Student: How does a small helical binder grip a surface where greasy side chains lie among polar and charged ones, which are costly to strip of water? The target is a histidine kinase from Pandoraea, possibly one domain of it.

Target: MEADRESGTSISASALRRRAATRQTDRSLPVVQGEVALARICAAMHERWQVDVTMRHETIFFEARDLDTCSIRQSTGTLIERCMRAVDDEGAVRALTMNLMLCRRGFLFGTRGPLLVLHRYVAPWETFETCMDAIHDFLHVSDRVKRVVMSS

Starting minibinder, 68 residues: MPSREERAIIAAAQFRLNILEDQLREARRNPNPRVRRLSIRYIRYYIEAIRFTLREELRLLRRRRRRR

Co-folded model of the target and the binder:
């Protein structure tokens, strides 16, 4: 059972926007790790895509379609996750077999209890803009692959 | 002594491996035997693929630096 923590604490979008603005001129540089980099990502997600984001404990939380909880966190690189609702056994098998194709794009289905979790990893040497492109692509790809998994 | 680029490649691989080891532990607890077996198989496959790719990336990088 994966607990959804999005209802706990949030930081306002304008506060995040102000913190990220001091870093806007470094768009071509590699992603900077830590809370400052996450604040920059939060602000960009809000400014560019109007996504409501919450940052807690060095993790970005937001909702995708169907109220799926998504998170973004950093260590050496950036990990983007979407916790999907439980699927039947055939849906889980379909999702896991898709890993053969998804791996080359940096995606991976895994399990967390009864839930499927889609992961995407962005390497730490990628630029900030490449990371933002990967997050944007994740939002769209995760919807498409979820539809495939949920079809019978 | 590994270069800054070599250290970054190693650290990124280790970060991914740590995530996959956590997922492997979670997959082992899945109550459905078929889903559990497939999850473990694919996660182990990716762990091996990351280790192989890391070795090849380091080999190529070290060859280029030595030659250049």
């Amino acid at each position: 059972m994966e607990a959804d923590r999005e209802s706990g604490t949030s930081i306002s979008a304008s506060a995040l926007r102000r913190r990220a603005a001091t870093r806007q001129t470094d768009r071509s540089l590699p992603v900077v790790q830590g809370e400052v980099a996450l604040a920059r990502i939060c602000a960009a997600m809000h400014e560019r895509w109007q996504v409501d984001v919450t940052m807690r404990h060095e993790t970005i939380f937001f909702e995708a379609r169907d109220l799926d909880t998504c998170s973004i966190r950093q260590s050496t690189g950036t990990l983007i996750e979407r916790c999907m609702r439980a699927v039947d056994d055939e849906g889980a098998v379909r999702a896991l077999t898709m890993n053969l194709m998804l791996c080359r794009r940096g995606f991976l289905f895994g399990t967390r209890g009864p839930l499927l979790v889609l992961h995407r990893y962005v390497a730490p040497w990628e630029t900030f803009e490449t990371c933002m492109d990967a997050i944007h692509d994740f939002l769209h790809v995760s919807d498409r692959v979820k539809r495939v998994v949920m079809s019978s | 002594m590994p270069s800054r680029e070599e250290r970054a490649i190693i650290a990124a691989a280790q970060f991914r491996l740590n995530i996959l080891e956590d997922q492997l532990r979670e997959a082992r607890r899945n109550p459905n035997p078929r889903v559990r077996r497939l999850s473990i198989r694919y996660i182990r496959y990716y762990i091996e693929a990351i280790r192989f790719t890391l070795r090849e990336e380091l080999r190529l990088l070290r060859r280029r630096r030595r030659r250049r």

Tutor: It has to cover nonpolar surface while leaving polar groups with partners. Every structure and outcome here is a computed view of the interface, not a lab measurement.

Student: In what direction would phenylalanine 15 to tyrosine, with glutamate 26 to aspartate, move binding?

Tutor: Sharply upward, by prediction, so this becomes the parent sequence. The starting design cannot be placed reliably. Now Tyr15 rests against target Ser75, Thr76 and Tyr121, while Asp26 meets target Arg112 and hydrogen-bonds to the Gly113 backbone. A hydroxyl-bearing ring plausibly suits those polar neighbours, and a short acid suits a backbone donor beside arginine, but neither mutation is tested alone.

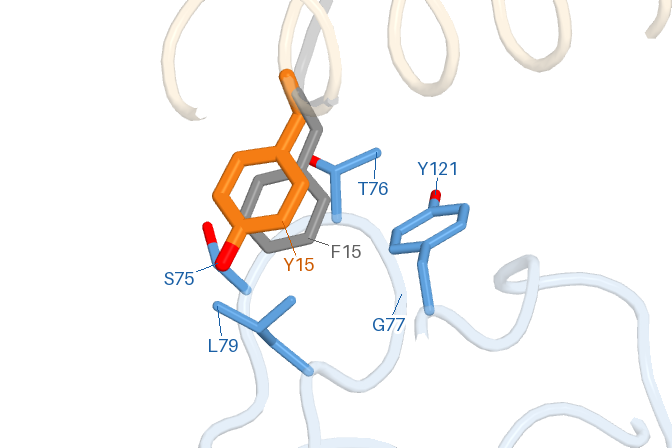
Phenylalanine 15 to tyrosine, old side chain gray and new orange, with target Ser75, Thr76 and Tyr121 in blue. Each close-up shows one of several predicted models, with close polar atoms joined by dashes; the text follows the consensus of the predictions, so the two can differ.

Student: Would binding suffer with tyrosine 15 to serine, arginine 16 to phenylalanine, asparagine 30 to tyrosine and serine 39 to valine?

Tutor: Yes, predicted binding suffers badly, and no dependable pose remains. In the parent sequence, Tyr15 and Arg16 both lean on target Tyr121, Asn30 grazes target Thr111 and Gly113, and Ser39 meets target Leu96. Losing the Tyr15 ring is one possible cause among four.

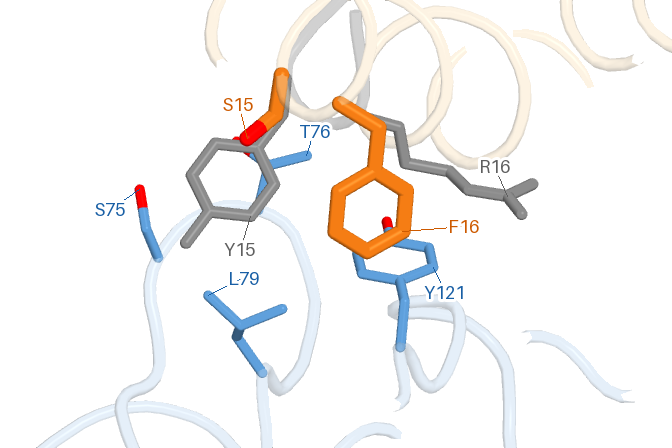
Tyrosine 15 to serine and arginine 16 to phenylalanine, overlaid on the earlier pose near target Thr76 and Tyr121.

Student: What is the impact of serine 39 to alanine?

Tutor: Predicted binding strength increases, and the mutation is kept. Both side chains sit against target Leu96, and the gain comes although binder Gln23 loses its hydrogen bond to target His119. A methyl group probably suits leucine better than a hydroxyl does, and alanine may steady the binder's second helix.

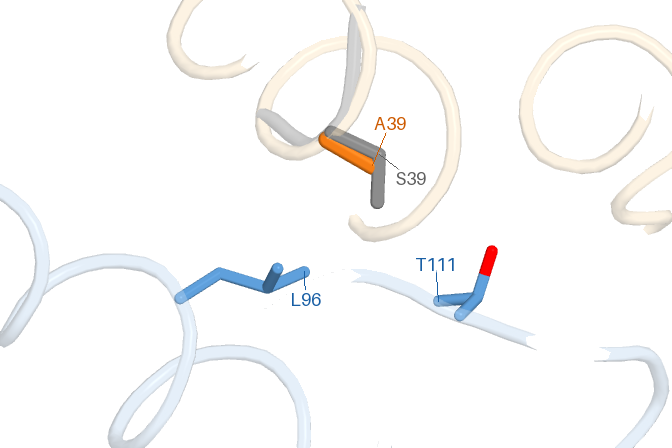
Serine 39 to alanine near target Leu96 and Thr111, with the old binder overlaid on the new pose.

Student: True or false: leucine 20 to valine with threonine 53 to isoleucine would outperform the parent sequence.

Tutor: False, it is expected to underperform by far, with no trustworthy placement. Leu20 only brushes target Leu108 and His119, and Thr53 has no lasting contact, so the contacts don't explain the loss.

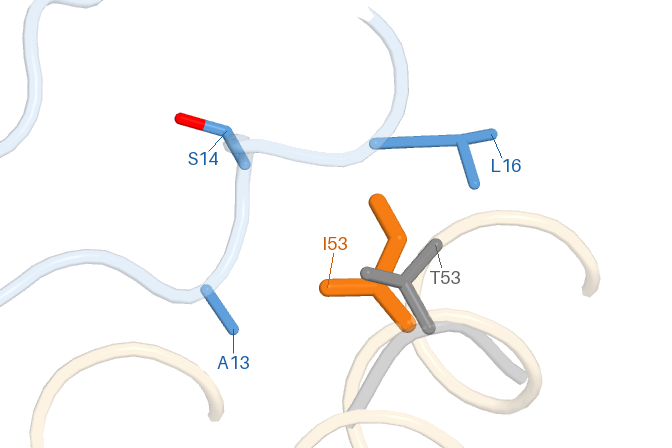
Threonine 53 to isoleucine, overlaid on the earlier pose near target Ala13, Ser14 and Leu16.

Student: Would alanine 11 to valine with tyrosine 42 to glutamate make binding worse or better?

Tutor: Much worse, as modelled, and the pose becomes uncertain. Ala11 only skims target Thr76, but Tyr42 covers target Leu96, Thr97, Asn99 and Leu100. A charge beside those leucines is probably costly, though Val11 may contribute.

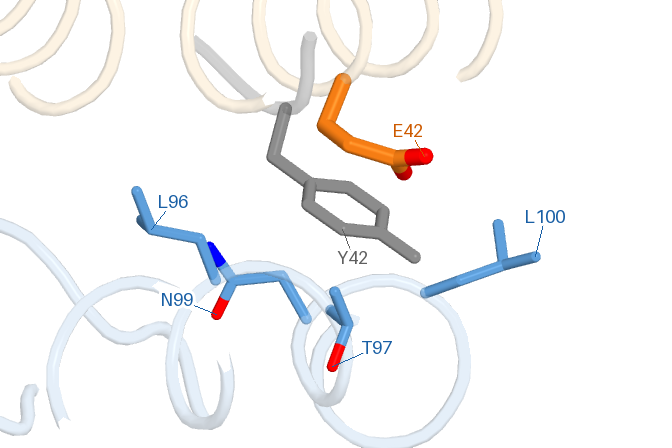
Tyrosine 42 to glutamate beside target Leu96, Asn99 and Leu100.

Student: Is the tyrosine 46 to histidine variant stronger or weaker than the parent sequence?

Tutor: Far weaker, in the prediction. Tyr46 lies against target Cys103 and Leu108 and hydrogen-bonds to the Gly106 backbone. His46 keeps only Leu108, and the binder shifts, with its Gln23 again bonding to target His119. In this arrangement, the smaller ring seems unable to replace tyrosine.

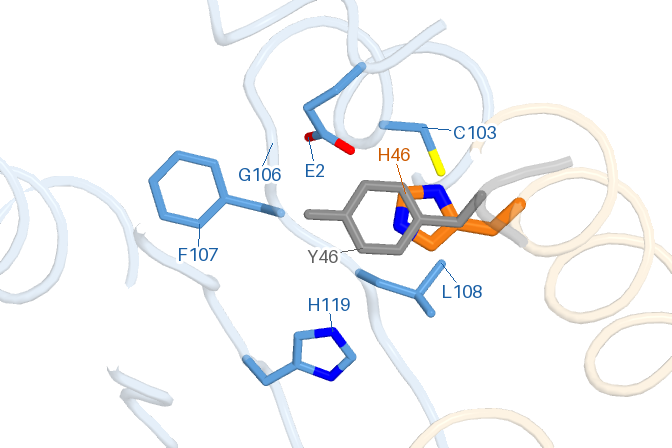
Tyrosine 46 to histidine beside target Cys103, Gly106 and Leu108.

Student: Which way would binding move with glutamate 5 to alanine, valine 35 to leucine, leucine 54 to alanine and glutamate 57 to aspartate?

Tutor: Steeply downward, by prediction. Leu35 keeps target Asp89 and Ala92 and adds Val93, Ala5 grazes target Val32, and position 54 stays out of contact. In the shifted pose, binder Gln23 bonds to target His119, and binder Arg64 forms a salt bridge with target Asp26. However, binder positions 57 and 32 lose target Arg19 and Asp89, respectively. New contacts guarantee no gain, and the cause isn't isolated.

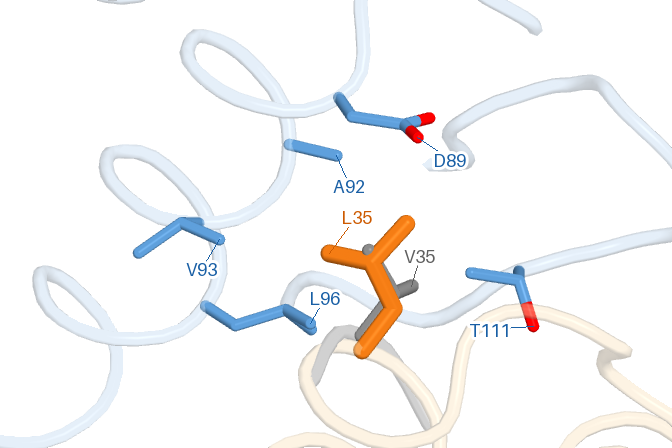
Valine 35 to leucine beside target Asp89, Ala92 and Val93.

Student: Would binding suffer from arginine 16 to histidine?

Tutor: Yes, computed binding suffers greatly. His16 keeps arginine's contact with target Tyr121 and hydrogen-bonds to target His119. Binder Gln23 also bonds to His119, and the binder's Ala12 backbone to Tyr121. These gains leave the drop unexplained, though the pose does move.

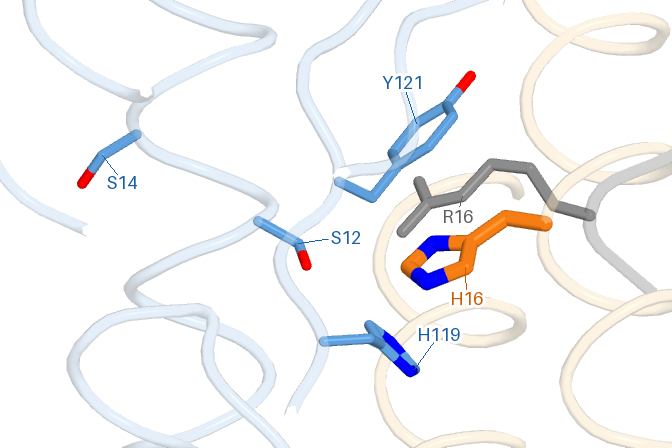
Arginine 16 to histidine beside target His119 and Tyr121.

Student: What is the impact of tyrosine 42 to aspartate?

Tutor: Predicted binding strength decreases sharply. The ring that covers target Leu96 and Leu100 is gone, and no reliable pose remains. As with glutamate, this patch probably offers too little to repay taking an acid out of water.

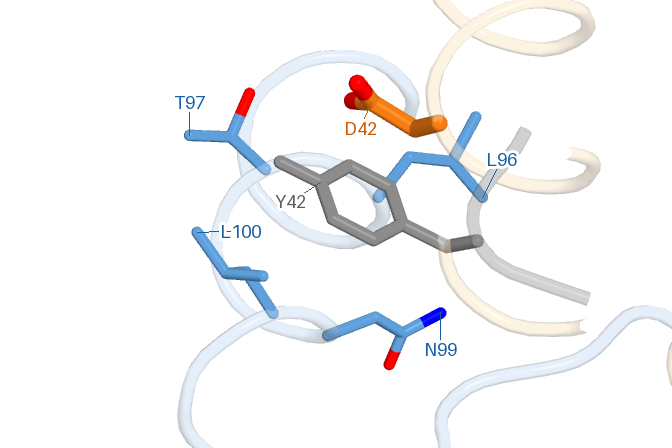
Tyrosine 42 to aspartate beside target Leu96, Asn99 and Leu100.

Student: True or false: alanine 8 to leucine, arginine 34 to glutamine, tyrosine 42 to serine and threonine 53 to glycine would together outperform the parent sequence.

Tutor: True, the variant is predicted to bind better, and all four carry forward. In a shifted pose, Leu8 reaches target Pro124 and Trp125, where alanine has no steady contact, and Ala11 settles against target Thr76. Gln34 keeps target Val93 but gives up arginine's salt bridge to target Glu90. Ser42 trades tyrosine's broad coverage for a hydrogen bond to target Asn99, while position 53 stays off the interface. Leucine's nonpolar burial may help, but credit can't be assigned. Evidently position 42 can do without a ring here.

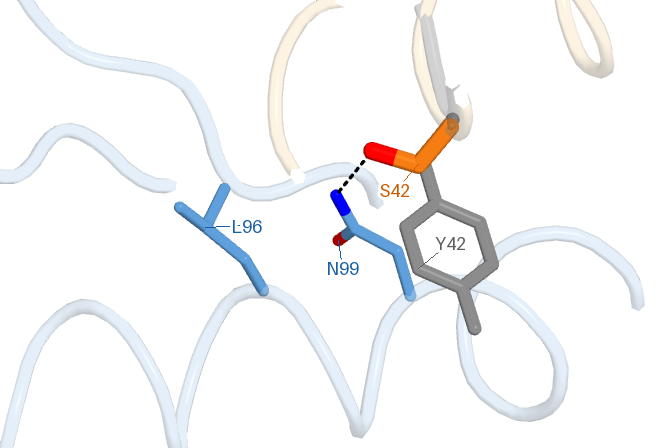
Tyrosine 42 to serine near target Leu96 and Asn99, with the old binder overlaid on the new pose.

Student: Would tyrosine 46 to phenylalanine make binding worse or better?

Tutor: Worse, as modelled. Both rings contact target Cys103 and Leu108, though the pose shifts. The hydroxyl seems useful, but Tyr46 shows no hydrogen bond in this parent sequence, so the contacts don't say why.

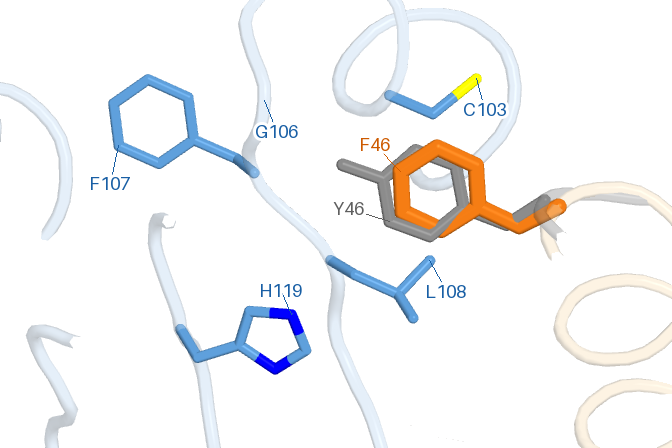
Tyrosine 46 to phenylalanine beside target Cys103 and Leu108.

Student: Is a variant with leucine 8 to isoleucine, glutamine 34 to serine, tyrosine 46 to phenylalanine and arginine 55 to proline stronger or weaker?

Tutor: Much weaker, by prediction. Ile8 keeps target Pro124 but loses Trp125, and Ser34 loses target Val93. As the pose moves, Phe46 adds target Asn99, and binder Gln23 gains target Thr111 and His119. Position 55 makes no steady contact either way, but proline could distort the second helix. Any of the four may contribute.

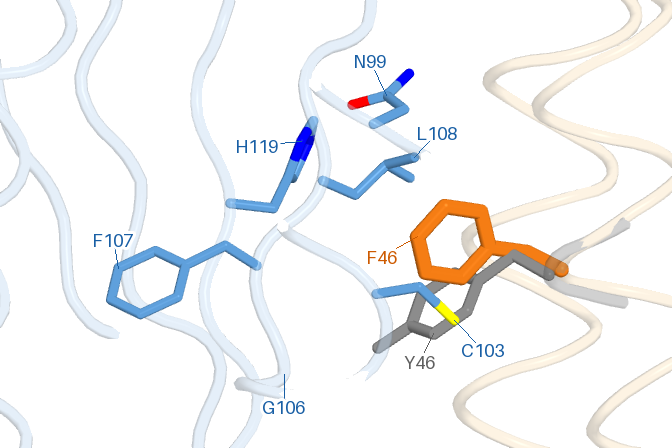
Tyrosine 46 to phenylalanine beside target Asn99, Cys103 and Leu108.

Student: In what direction, if any, would glutamate 57 to lysine move binding?

Tutor: Predicted binding stays about where it is, so the parent sequence stands. Glu57 has no steady partner, while Lys57 reaches target Trp125 in a shifted pose, apparently for little net benefit.

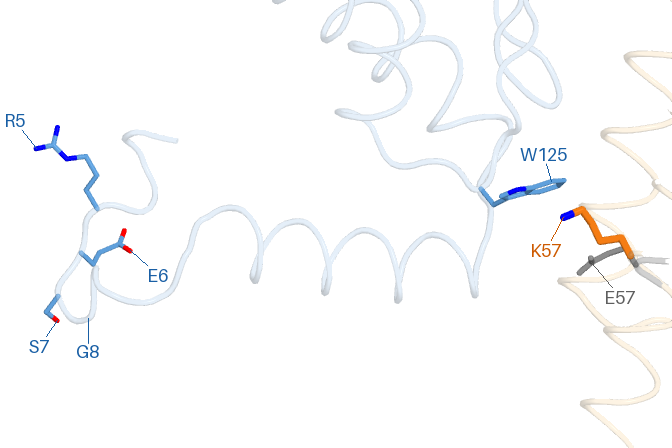
Glutamate 57 to lysine near target Glu6 and Trp125.

Student: Would binding suffer from tyrosine 46 to histidine in the present parent sequence?

Tutor: No, it is expected to hold roughly steady, though the mutation isn't kept. His46 retains target Cys103 and Leu108 and adds Asn99, against which binder Ser42 stops packing as the pose shifts. In the earlier parent sequence, the same mutation costs both the Cys103 contact and a hydrogen bond, which may explain the difference.

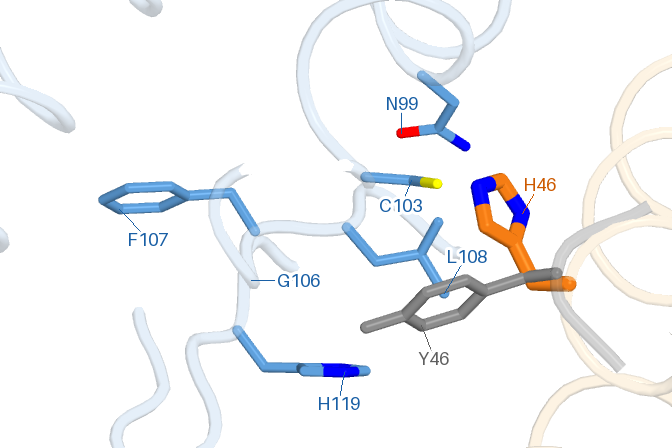
Tyrosine 46 to histidine beside target Asn99, Cys103 and Leu108.

Student: What is the impact of glutamate 5 to proline?

Tutor: Computed binding strength is essentially unaffected, and the parent sequence stays. Neither residue engages the target, although the binder shifts and its Ala11 leaves target Thr76. Proline is probably tolerated this near the start of a helix.

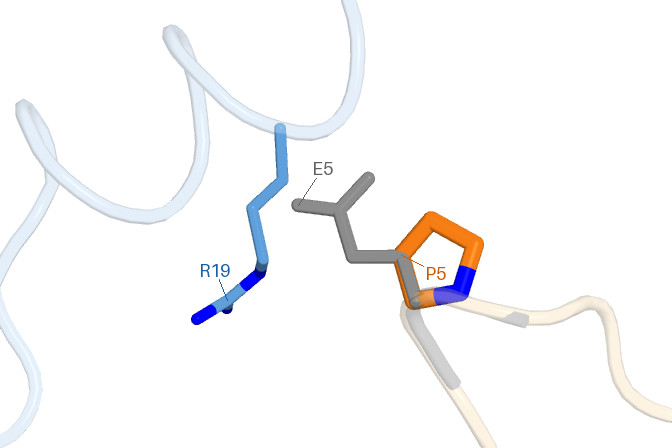
Glutamate 5 to proline near target Arg19, with the old binder overlaid on the new pose.

Student: True or false: phenylalanine 52 to arginine with glutamate 57 to lysine would outperform the parent sequence.

Tutor: False, the prediction is roughly a tie, and neither is kept. Position 52 stays clear of the target, and position 57 goes from no steady contact to brushing target Trp125. Both seem peripheral.

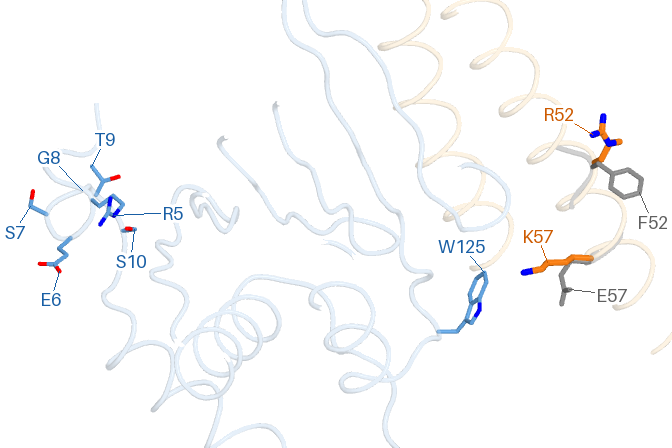
Phenylalanine 52 to arginine and glutamate 57 to lysine, with target Glu6, Ser7 and Trp125.

Student: Which design is best overall?

Tutor: The one carrying Leu8, Tyr15, Asp26, Gln34, Ala39, Ser42 and Gly53. It is predicted to bind far better than the start, with a confidently modelled interface.

Final sequence: MPSREERLIIAAAQYRLNILEDQLRDARRNPNPQVRRLAIRSIRYYIEAIRFGLREELRLLRRRRRRR

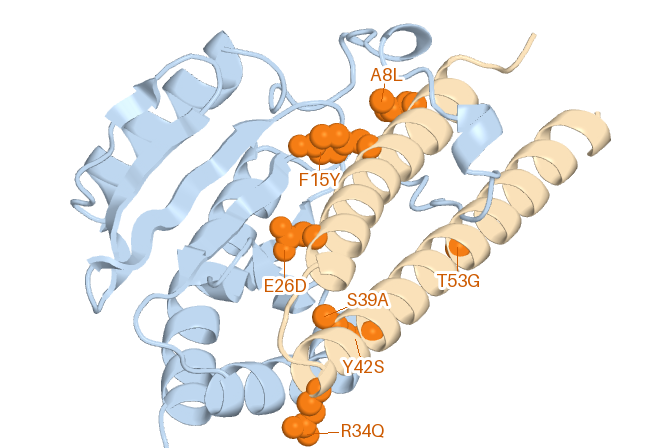
The final complex, target pale blue and binder pale orange, with side chains that differ from the start as orange spheres.

Student: So what does this target want from a binder?

Tutor: On the first helix, the predictions favor nonpolar Leu8, Ile9 and Ala12 around target Trp125, Tyr15 and Arg16 against target Tyr121, and a short acid, Asp26, by target Thr111, Arg112 and Gly113. In the loop, Asn32 hydrogen-bonds to target Asp89.

On the second helix, they favor Gln34, Val35, Leu38 and a small Ala39 along target Ala92, Val93 and Leu96. Position 42 suits a neutral, hydroxyl-bearing side chain by target Asn99. Position 46 suits a ring with a polar group over target Cys103 and Leu108, most dependably tyrosine. Several of these choices arrive together, so their separate worth is uncertain.

The predictions disfavor acids at 42, histidine at 16 and phenylalanine at 46, and possibly proline within the second helix. Histidine at 46 is tolerated in only one of the two settings tried, so a mutation deserves a fresh look whenever the pose changes.